Engineer: The target is a bacterial chitooligosaccharide deacetylase: MLPRQSRYPYSPITERPDFTWPNGKRLAVYFVMGVEEYVFGEGMTEDLFAGASKPDFANTSWRDYGNRVGAIRLIDRFHRENIPLSILLNTEVYDHAPQLMDHARRHGCEIIAHGLTNSDTLAGREPSDEAAYLAAVRDAIVAHEGKPPAGWASPWLAHTDNTPDLLAEAGYLYVIDLGMDDQPVWLRTRTEKLLSIPYALELNDSSTIIGRQSSPDDFYGMIADQFDEMLEASVEQPLVMPVVIHSFISGQPFRLRGLRRALAHVLAQRDNIWLTTPDRIAAFVHQNPDVAI

The starting design is a 91-residue minibinder: DREAERIADYLFDELGDKYGLDRVEVAVDDNYGLPRYRVEAFFEYDGEEQRVYVYYFERRLKDKSGRYDYPKAARLFDRLLEFYIEELERR

Predicted complex (target, then binder):
């Protein structure tokens, strides 16, 4: 008997209950943008230039572009196009770039908890230490936003065996860490059920443009192809399409130009989709729990 | 808010001596159209202040008839406190 993970059961998509998203829609589409803070000189980093010497000013400056320019540019673009945008937030950004967070708040961006910094992860933490870490992130968001975040996204997709239990206990309604499904799926925990909303492991500018070094045009073609295929498939089953971008990657002017073409492709079908955010998906599913397996 | 006080009082009366709790606080969270209670306990362990909290959906703290089930709430929170103490002891 092979060991299996115990958080969600196998369920083929053809054997699930049918439902619709609000207003009879079959495809929900959401965009999340990483707004990140890194510790200079230590910890994990996203790097443009492999093997950079220390002190690494080049990669640091590349990431810093995000909080200084890229995120603002992307928030403005999404607002102009009337497309909801959620932010995967490292809470240390509140101290470093309060004006950026004021800007995001004025434009109604959902804040999704994404750890204190992106230079540290959940991996290897003892359960009580991890619980304290999750509480610290939640409390920081409450202090700045006036309400707790609805969702969590793990820095670097790093987990412990206790992460789903601790997230549910910390009050998170959903997580966007897992790419195993095109529909929301309930994760089993020792307390409340935690909703896994589909997350884009590949339709993600970090993994695709930086990690695999695909051209920007390849990434935007992937968005268009994913959208067309999922819109067609959504007739058979209701689906969620995530797209993940990062302020210092897609906020660069040459990349934003191509992203705008992908957005226009999606917006041509605006009336046929639920253009939404993870917190609204989570609220719907928690209010209608039988729609998810 | 009066029901939150009743829950907090019951949990403190039931679990306070067992864990040496300084207090239990319960607050209503009605964000996202999903009514929940945030339950927090405060105590000292090895001279350091500890804070343990959890969110329960309102319905989780009720029996099948819709009435609040205080012994059930205490059993749920007792299990969590036990887990937290065990982790502190491993340090």
């Amino acid at each position: 008997m092979l060991p299996r993970q115990s958080r969600y059961p196998y369920s083929p998509i053809t054997e699930r209950p049918d439902f619709t998203w609000p207003n009879g829609k079959r495809l929900a589409v959401y965009f999340v943008m990483g707004v990140e803070e890194y510790v200079f000189g230590e910890g994990m980093t996203e790097d443009l230039f492999a093997g950079a010497s220390k002190p690494d000013f080049a990669n640091t400056s590349w990431r810093d572009y995000g909080n200084r320019v890229g995120a603002i540019r992307l928030i403005d673009r999404f607002h102009r196009e009337n497309i909801p945008l959620s932010i995967l937030l490292n809470t240390e950004v509140y101290d470093h770039a309060p004006q950026l967070m004021d800007h995001a708040r004025r434009h109604g961006c959902e804040i999704i908890a994404h750890g204190l910094t992106n230079s540290d992860t959940l991996a290897g933490r003892e359960p009580s230490d991890e619980a304290a870490y999750l509480a610290a992130v939640r409390d920081a968001i409450v202090a700045h936003e006036g309400k707790p975040p609805a969702g969590w996204a793990s820095p670097w997709l790093a987990h412990t065996d206790n992460t789903p239990d601790l997230l549910a206990e910390a009050g998170y309604l959903y997580v966007i860490d897992l790419g195993m499904d095109d529909q929301p799926v309930w994760l089993r925990t020792r307390t409340e059920k935690l909703l896994s909303i589909p997350y884009a492991l590949e339709l993600n500018d970090s993994s695709t443009i930086i990690g695999r070094q695909s051209s920007p045009d390849d990434f935007y073609g992937m968005i268009a192809d994913q959208f067309d295929e999922m819109l067609e498939a959504s007739v058979e089953q209701p689906l969620v399409m995530p797209v993940v971008i990062h302020s210092f990657i897609s906020g660069q002017p040459f990349r934003l130009r191509g992203l705008r073409r992908a957005l226009a492709h999606v917006l041509a079908q605006r009336d046929n989709i639920w253009l939404t955010t993870p917190d609204r998906i989570a609220a719907f599913v928690h209010q209608n729990p039988d729609v998810a397996i | 808010d009066r029901e939150a006080e009743r829950i907090a009082d019951y949990l403190f009366d039931e679990l306070g001596d067992k864990y040496g709790l300084d207090r239990v606080e319960v607050a209503v969270d009605d964000n996202y159209g999903l009514p929940r209670y945030r339950v927090e306990a405060f105590f000292e362990y090895d001279g350091e202040e500890q804070r343990v909290y959890v969110y329960y959906f309102e319905r989780r703290l009720k029996d099948k008839s819709g009435r609040y089930d205080y012994p059930k709430a205490a059993r749920l929170f007792d299990r969590l406190l036990e887990f937290y103490i065990e982790e502190l002891e491993r340090r």

How does it sit?

Analyst: Structures and binding changes here are all computed, not measured. The binder's third strand lies along target E169 to G171, with its Y55 pairing backbone to backbone with E169. Binder Y32, L34, R36 and F57 gather around target L173, and binder R60 forms a salt bridge with target E192.

Engineer: Is binding better after the binder edits D29V/F57D, or not?

Analyst: It's predicted to be far worse, with no reliable placement. D29, on strand 1, only grazes the target, whereas F57 rests against target L173, E192 and H286. Replacing that ring with an acid beside E192 is a plausible cause.

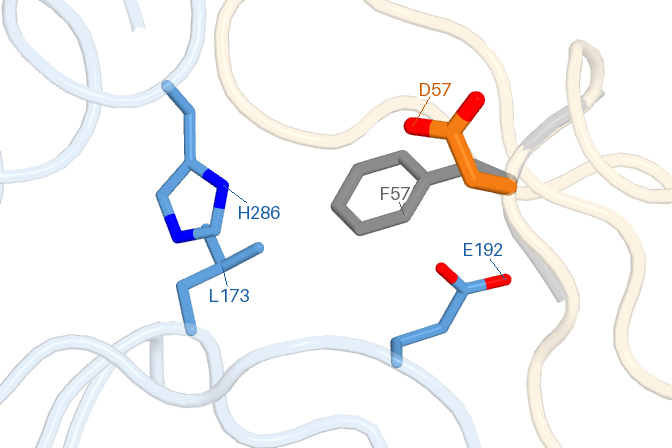
F57D overlaid on the earlier pose, with the old side chain gray, the new orange, and target L173, E192 and H286 blue. These views use one predicted model apiece and draw its polar contacts as dashes; some don't hold up in repeat predictions, and the text doesn't count them.

Engineer: What would you expect E40D/F77Y to do to binding?

Analyst: Probably strengthen it, so this becomes the working design. Neither position, on strand 2 and helix 2 respectively, steadily touches the target before or after. Binder Y53 gains a hydrogen bond to target A131's backbone, though the contacts don't explain how.

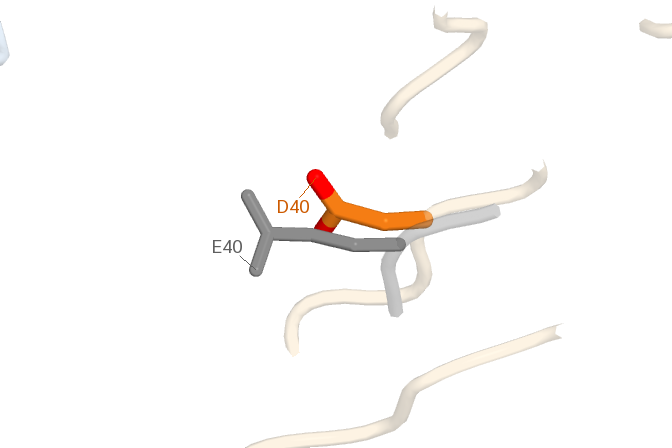
E40D, with no target residue near enough to draw.

Engineer: Is F57Y/Y84E a favourable change?

Analyst: No, it's modelled as very unfavourable, leaving the placement uncertain. F57 gains a hydroxyl, while helix 2 loses a ring lying against target S128 and A131. Either added polarity could spoil the packing.

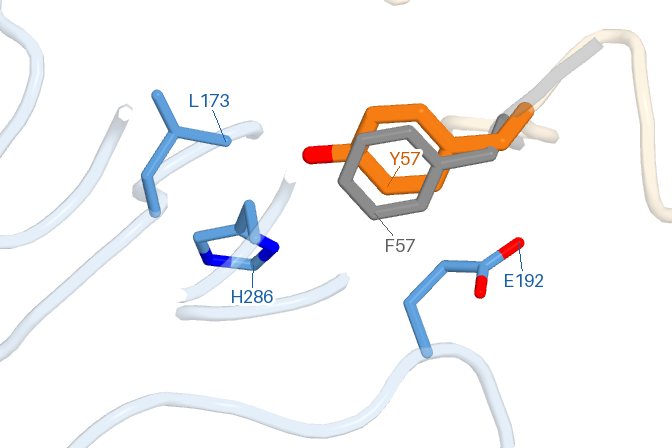
F57Y overlaid on the earlier pose, with target L173, E192 and H286.

Engineer: Is binding better after G33Q/L34W?

Analyst: Far worse in the prediction, with no dependable pose. In this loop, G33 skims target Q287 and L34 fits against target L173 and H286. The larger side chains may lack room.

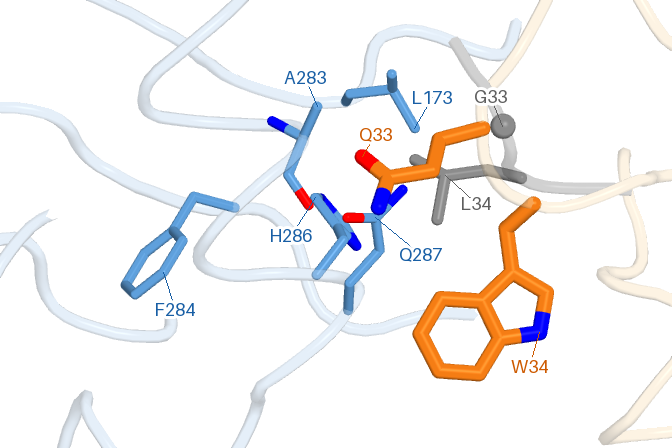
G33Q/L34W overlaid on the earlier pose, with target L173, H286 and Q287.

Engineer: What should G33E/V54A do to binding?

Analyst: Probably weaken it. E33 still only brushes target Q287, and A54, on strand 3, still meets target E169, but binder Y55 stops packing against target R138. Valine, which favours strands, may support its neighbour better.

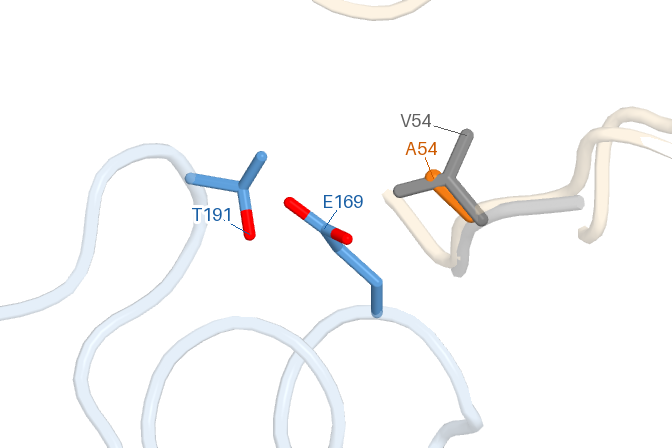
V54A beside target E169 and T191.

Engineer: Could you say whether R36M/Y53W is favourable?

Analyst: It's predicted to be highly unfavourable, and no pose is trustworthy. Methionine cannot reproduce R36's hydrogen bond from strand 2 to target G171's backbone. On strand 3, tryptophan lacks the hydroxyl Y53 offers target A131. Either loss could matter.

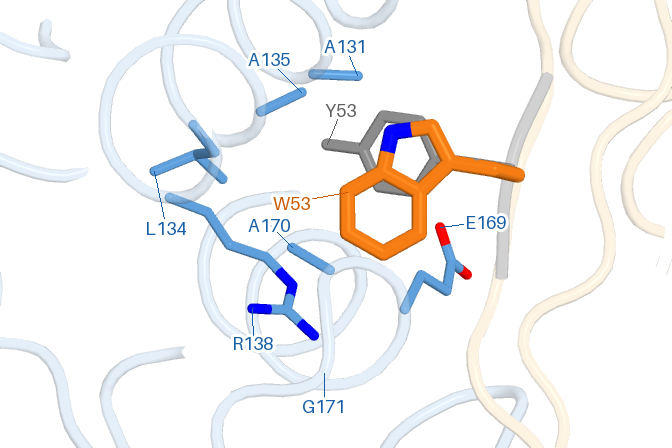
Y53W overlaid on the earlier pose, with target A131, A135 and A170.

Engineer: Does Y32R/F57Y improve binding, or not?

Analyst: No, predicted binding is worse, and the binder sits differently. Loop residue Y32 normally hydrogen-bonds to the backbone of target P148 and A150. Now R32 merely grazes target L231 and Q269, while Y57 meets target R26, suggesting the original anchoring has failed.

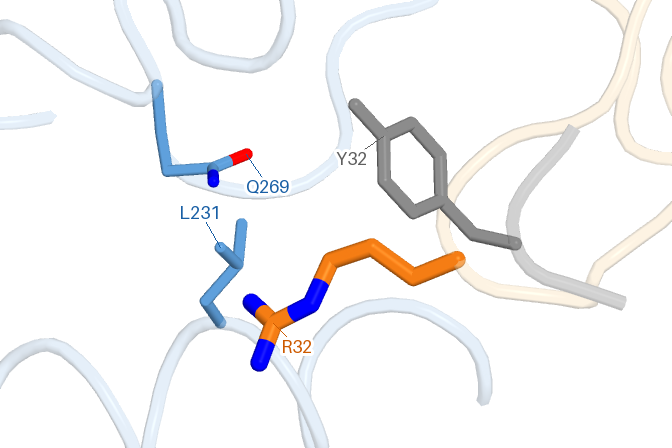
Y32R near target L231 and Q269, with the old binder overlaid on the new pose.

Engineer: What do you expect from R60H/E87L?

Analyst: Probably much weaker binding, without a clear pose. Loop residue R60 bonds to target E192 and the backbone of target T191; shorter, mostly neutral histidine is unlikely to do both. E87, on helix 2 against target P127, changes too, so the cause isn't isolated.

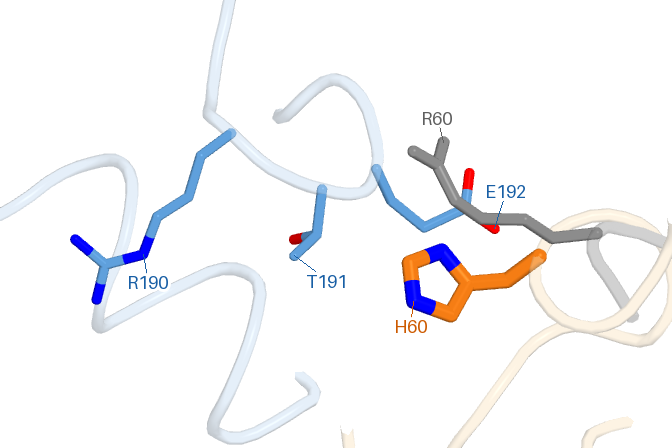
R60H with target R190, T191 and E192.

Engineer: Is L34Y/F57D favourable?

Analyst: No, it's computed to be strongly unfavourable, with no convincing placement. Both original residues cover target L173 and H286, a patch that may accept neither a bulkier loop residue nor an acid.

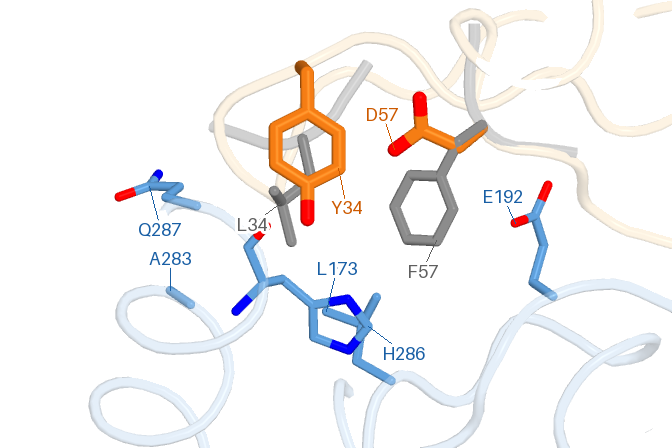
L34Y/F57D overlaid on the earlier pose, with target L173, E192 and H286.

Engineer: Is binding better after L34Y/E87D?

Analyst: It's predicted to be far worse, the pose again unresolved, even with F57 intact. Tyrosine may crowd target L173 and H286, though shortening E87 beside target P127 could contribute.

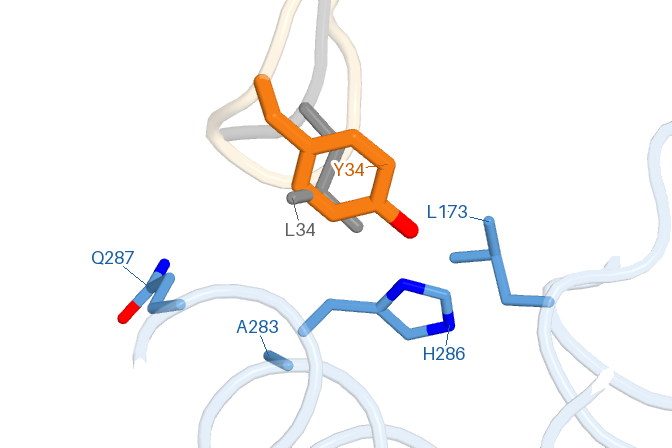
L34Y with target L173, A283, H286 and Q287.

Engineer: What would R59K/R60E do to binding, if anything?

Analyst: Probably weaken it greatly; no reliable pose emerges. R59 hardly reaches target H286, and lysine keeps its charge. The likelier culprit in this loop is R60E, which would turn attraction to target E192 into repulsion.

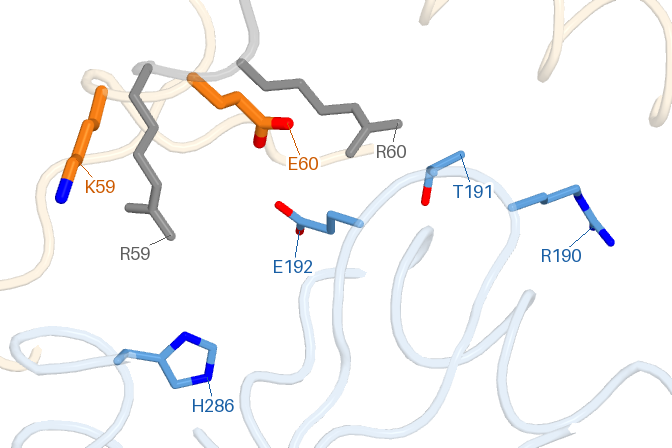
R59K/R60E with target T191, E192 and H286.

Engineer: Would L80Q/F83Y be favourable?

Analyst: About neutral in the prediction, so it isn't kept. On helix 2, Q80 retains contact with target E169 and adds a hydrogen bond to it. Y83 keeps target R190 but loses target P127. These changes may offset each other.

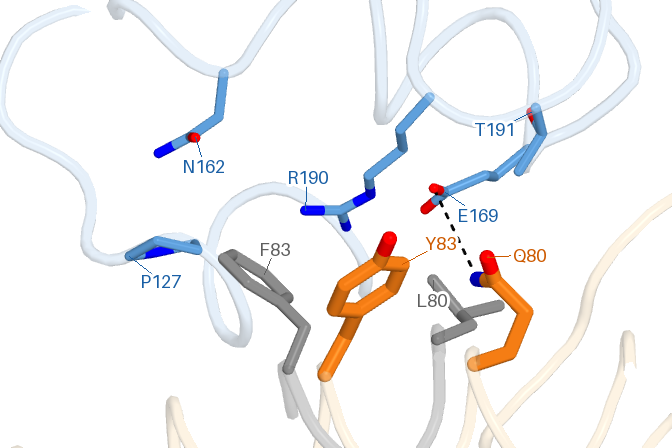
L80Q/F83Y with target P127, E169 and R190.

Engineer: Is binding better after V54Q/Y55W, or not?

Analyst: Far worse, as modelled, with no settled placement. V54 lies against target E169, and Y55 against target R138, A170 and G171. Larger side chains here may disrupt the backbone pairing.

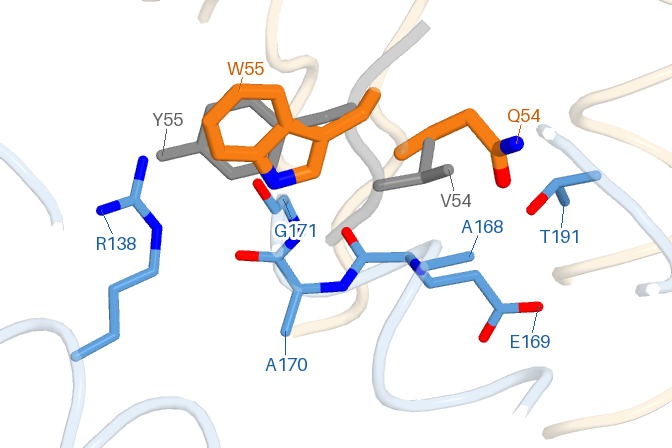
V54Q/Y55W overlaid on the earlier pose, with target R138, E169, A170 and G171.

Engineer: What would you expect Y53F/Y84F to do?

Analyst: Probably nothing much, so the working design stays. F53 loses target A131, hydrogen bond included, and E169, but keeps A135 and A170. F84 adds contact with target L166. Both hydroxyls seem dispensable, at least together.

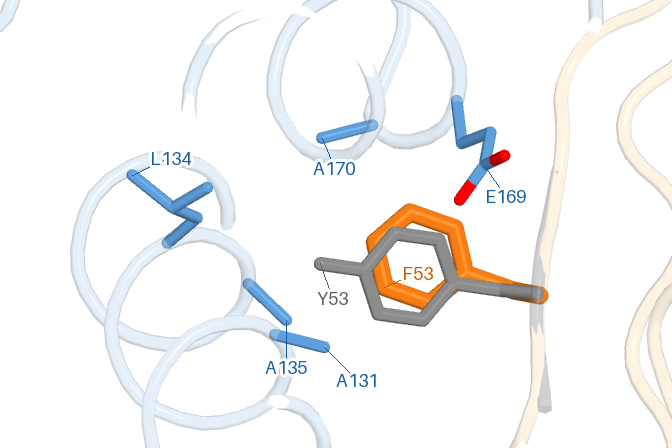
Y53F with target A131, A135 and A170.

Engineer: Is V54I/R67N a favourable change?

Analyst: No, it's predicted to be unfavourable. Loop position 67 has no lasting contact either way. Residue 54 shifts from target E169 to T191. Binder Y55 loses its backbone pairing, and binder Y53 its bond to target A131 and contact with E169. A new hydrogen bond from binder R79 to target R190's backbone apparently doesn't compensate.

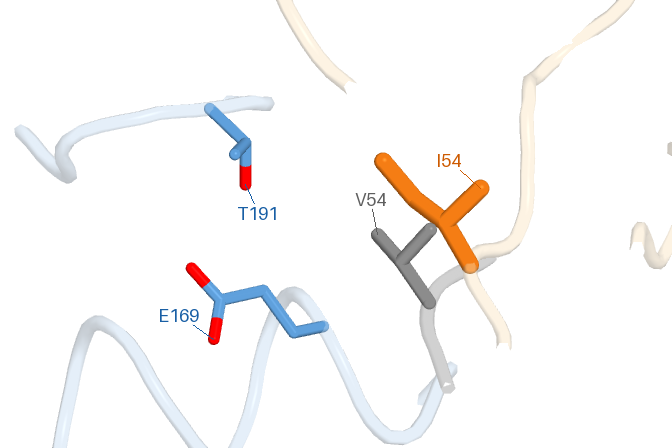
V54I with target E169 and T191.

Engineer: Is binding better after E49Y/R67N?

Analyst: Yes, it's predicted to be far better, and this becomes the working design. Neither position 49, on strand 3, nor 67 steadily contacts the target before or after. Binder Y84 now meets target P127 and binder E87 hydrogen-bonds to target S128's side chain and backbone, while binder Y32 loses target D279. Helix 2 may be seated better, but no trial isolates either edit.

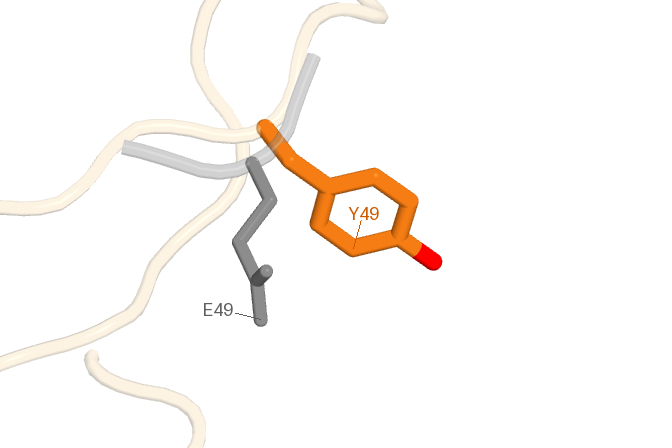
E49Y, with no target residue near enough to draw.

Engineer: Which design is best overall?

Analyst: The one carrying E40D/E49Y/R67N/F77Y, predicted to bind far better than the start: DREAERIADYLFDELGDKYGLDRVEVAVDDNYGLPRYRVDAFFEYDGEYQRVYVYYFERRLKDKSGNYDYPKAARLYDRLLEFYIEELERR

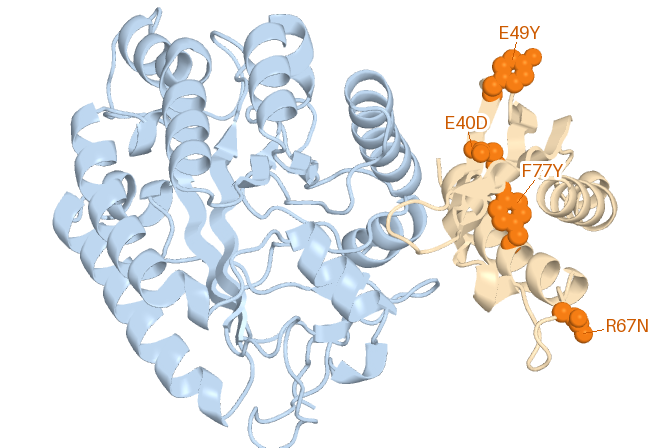
The final complex, target pale blue and binder pale orange, with E40D/E49Y/R67N/F77Y as orange spheres.

Engineer: What does this target want from a binder?

Analyst: The predictions favour a strand paired with target E169, carrying an aromatic at 53, valine at 54 and tyrosine at 55. Around target L173 they favour hydrophobic L34 and F57, with binder Y32 and R36 donating hydrogen bonds to the target backbone. Helix 2 supplies rings at 83 and 84 against target P127, and E87 for target S128. In the final model, binder D29, R60, R90 and R91 form salt bridges with target R138, E192, E126 and D129 respectively.

Since the edits come in pairs, single-position lessons are inferences. The predictions argue against large rings at binder position 34, added polarity at 57, replacing R60 and resizing 54 or 55. They favour preserving those contacts and exploring positions outside the interface.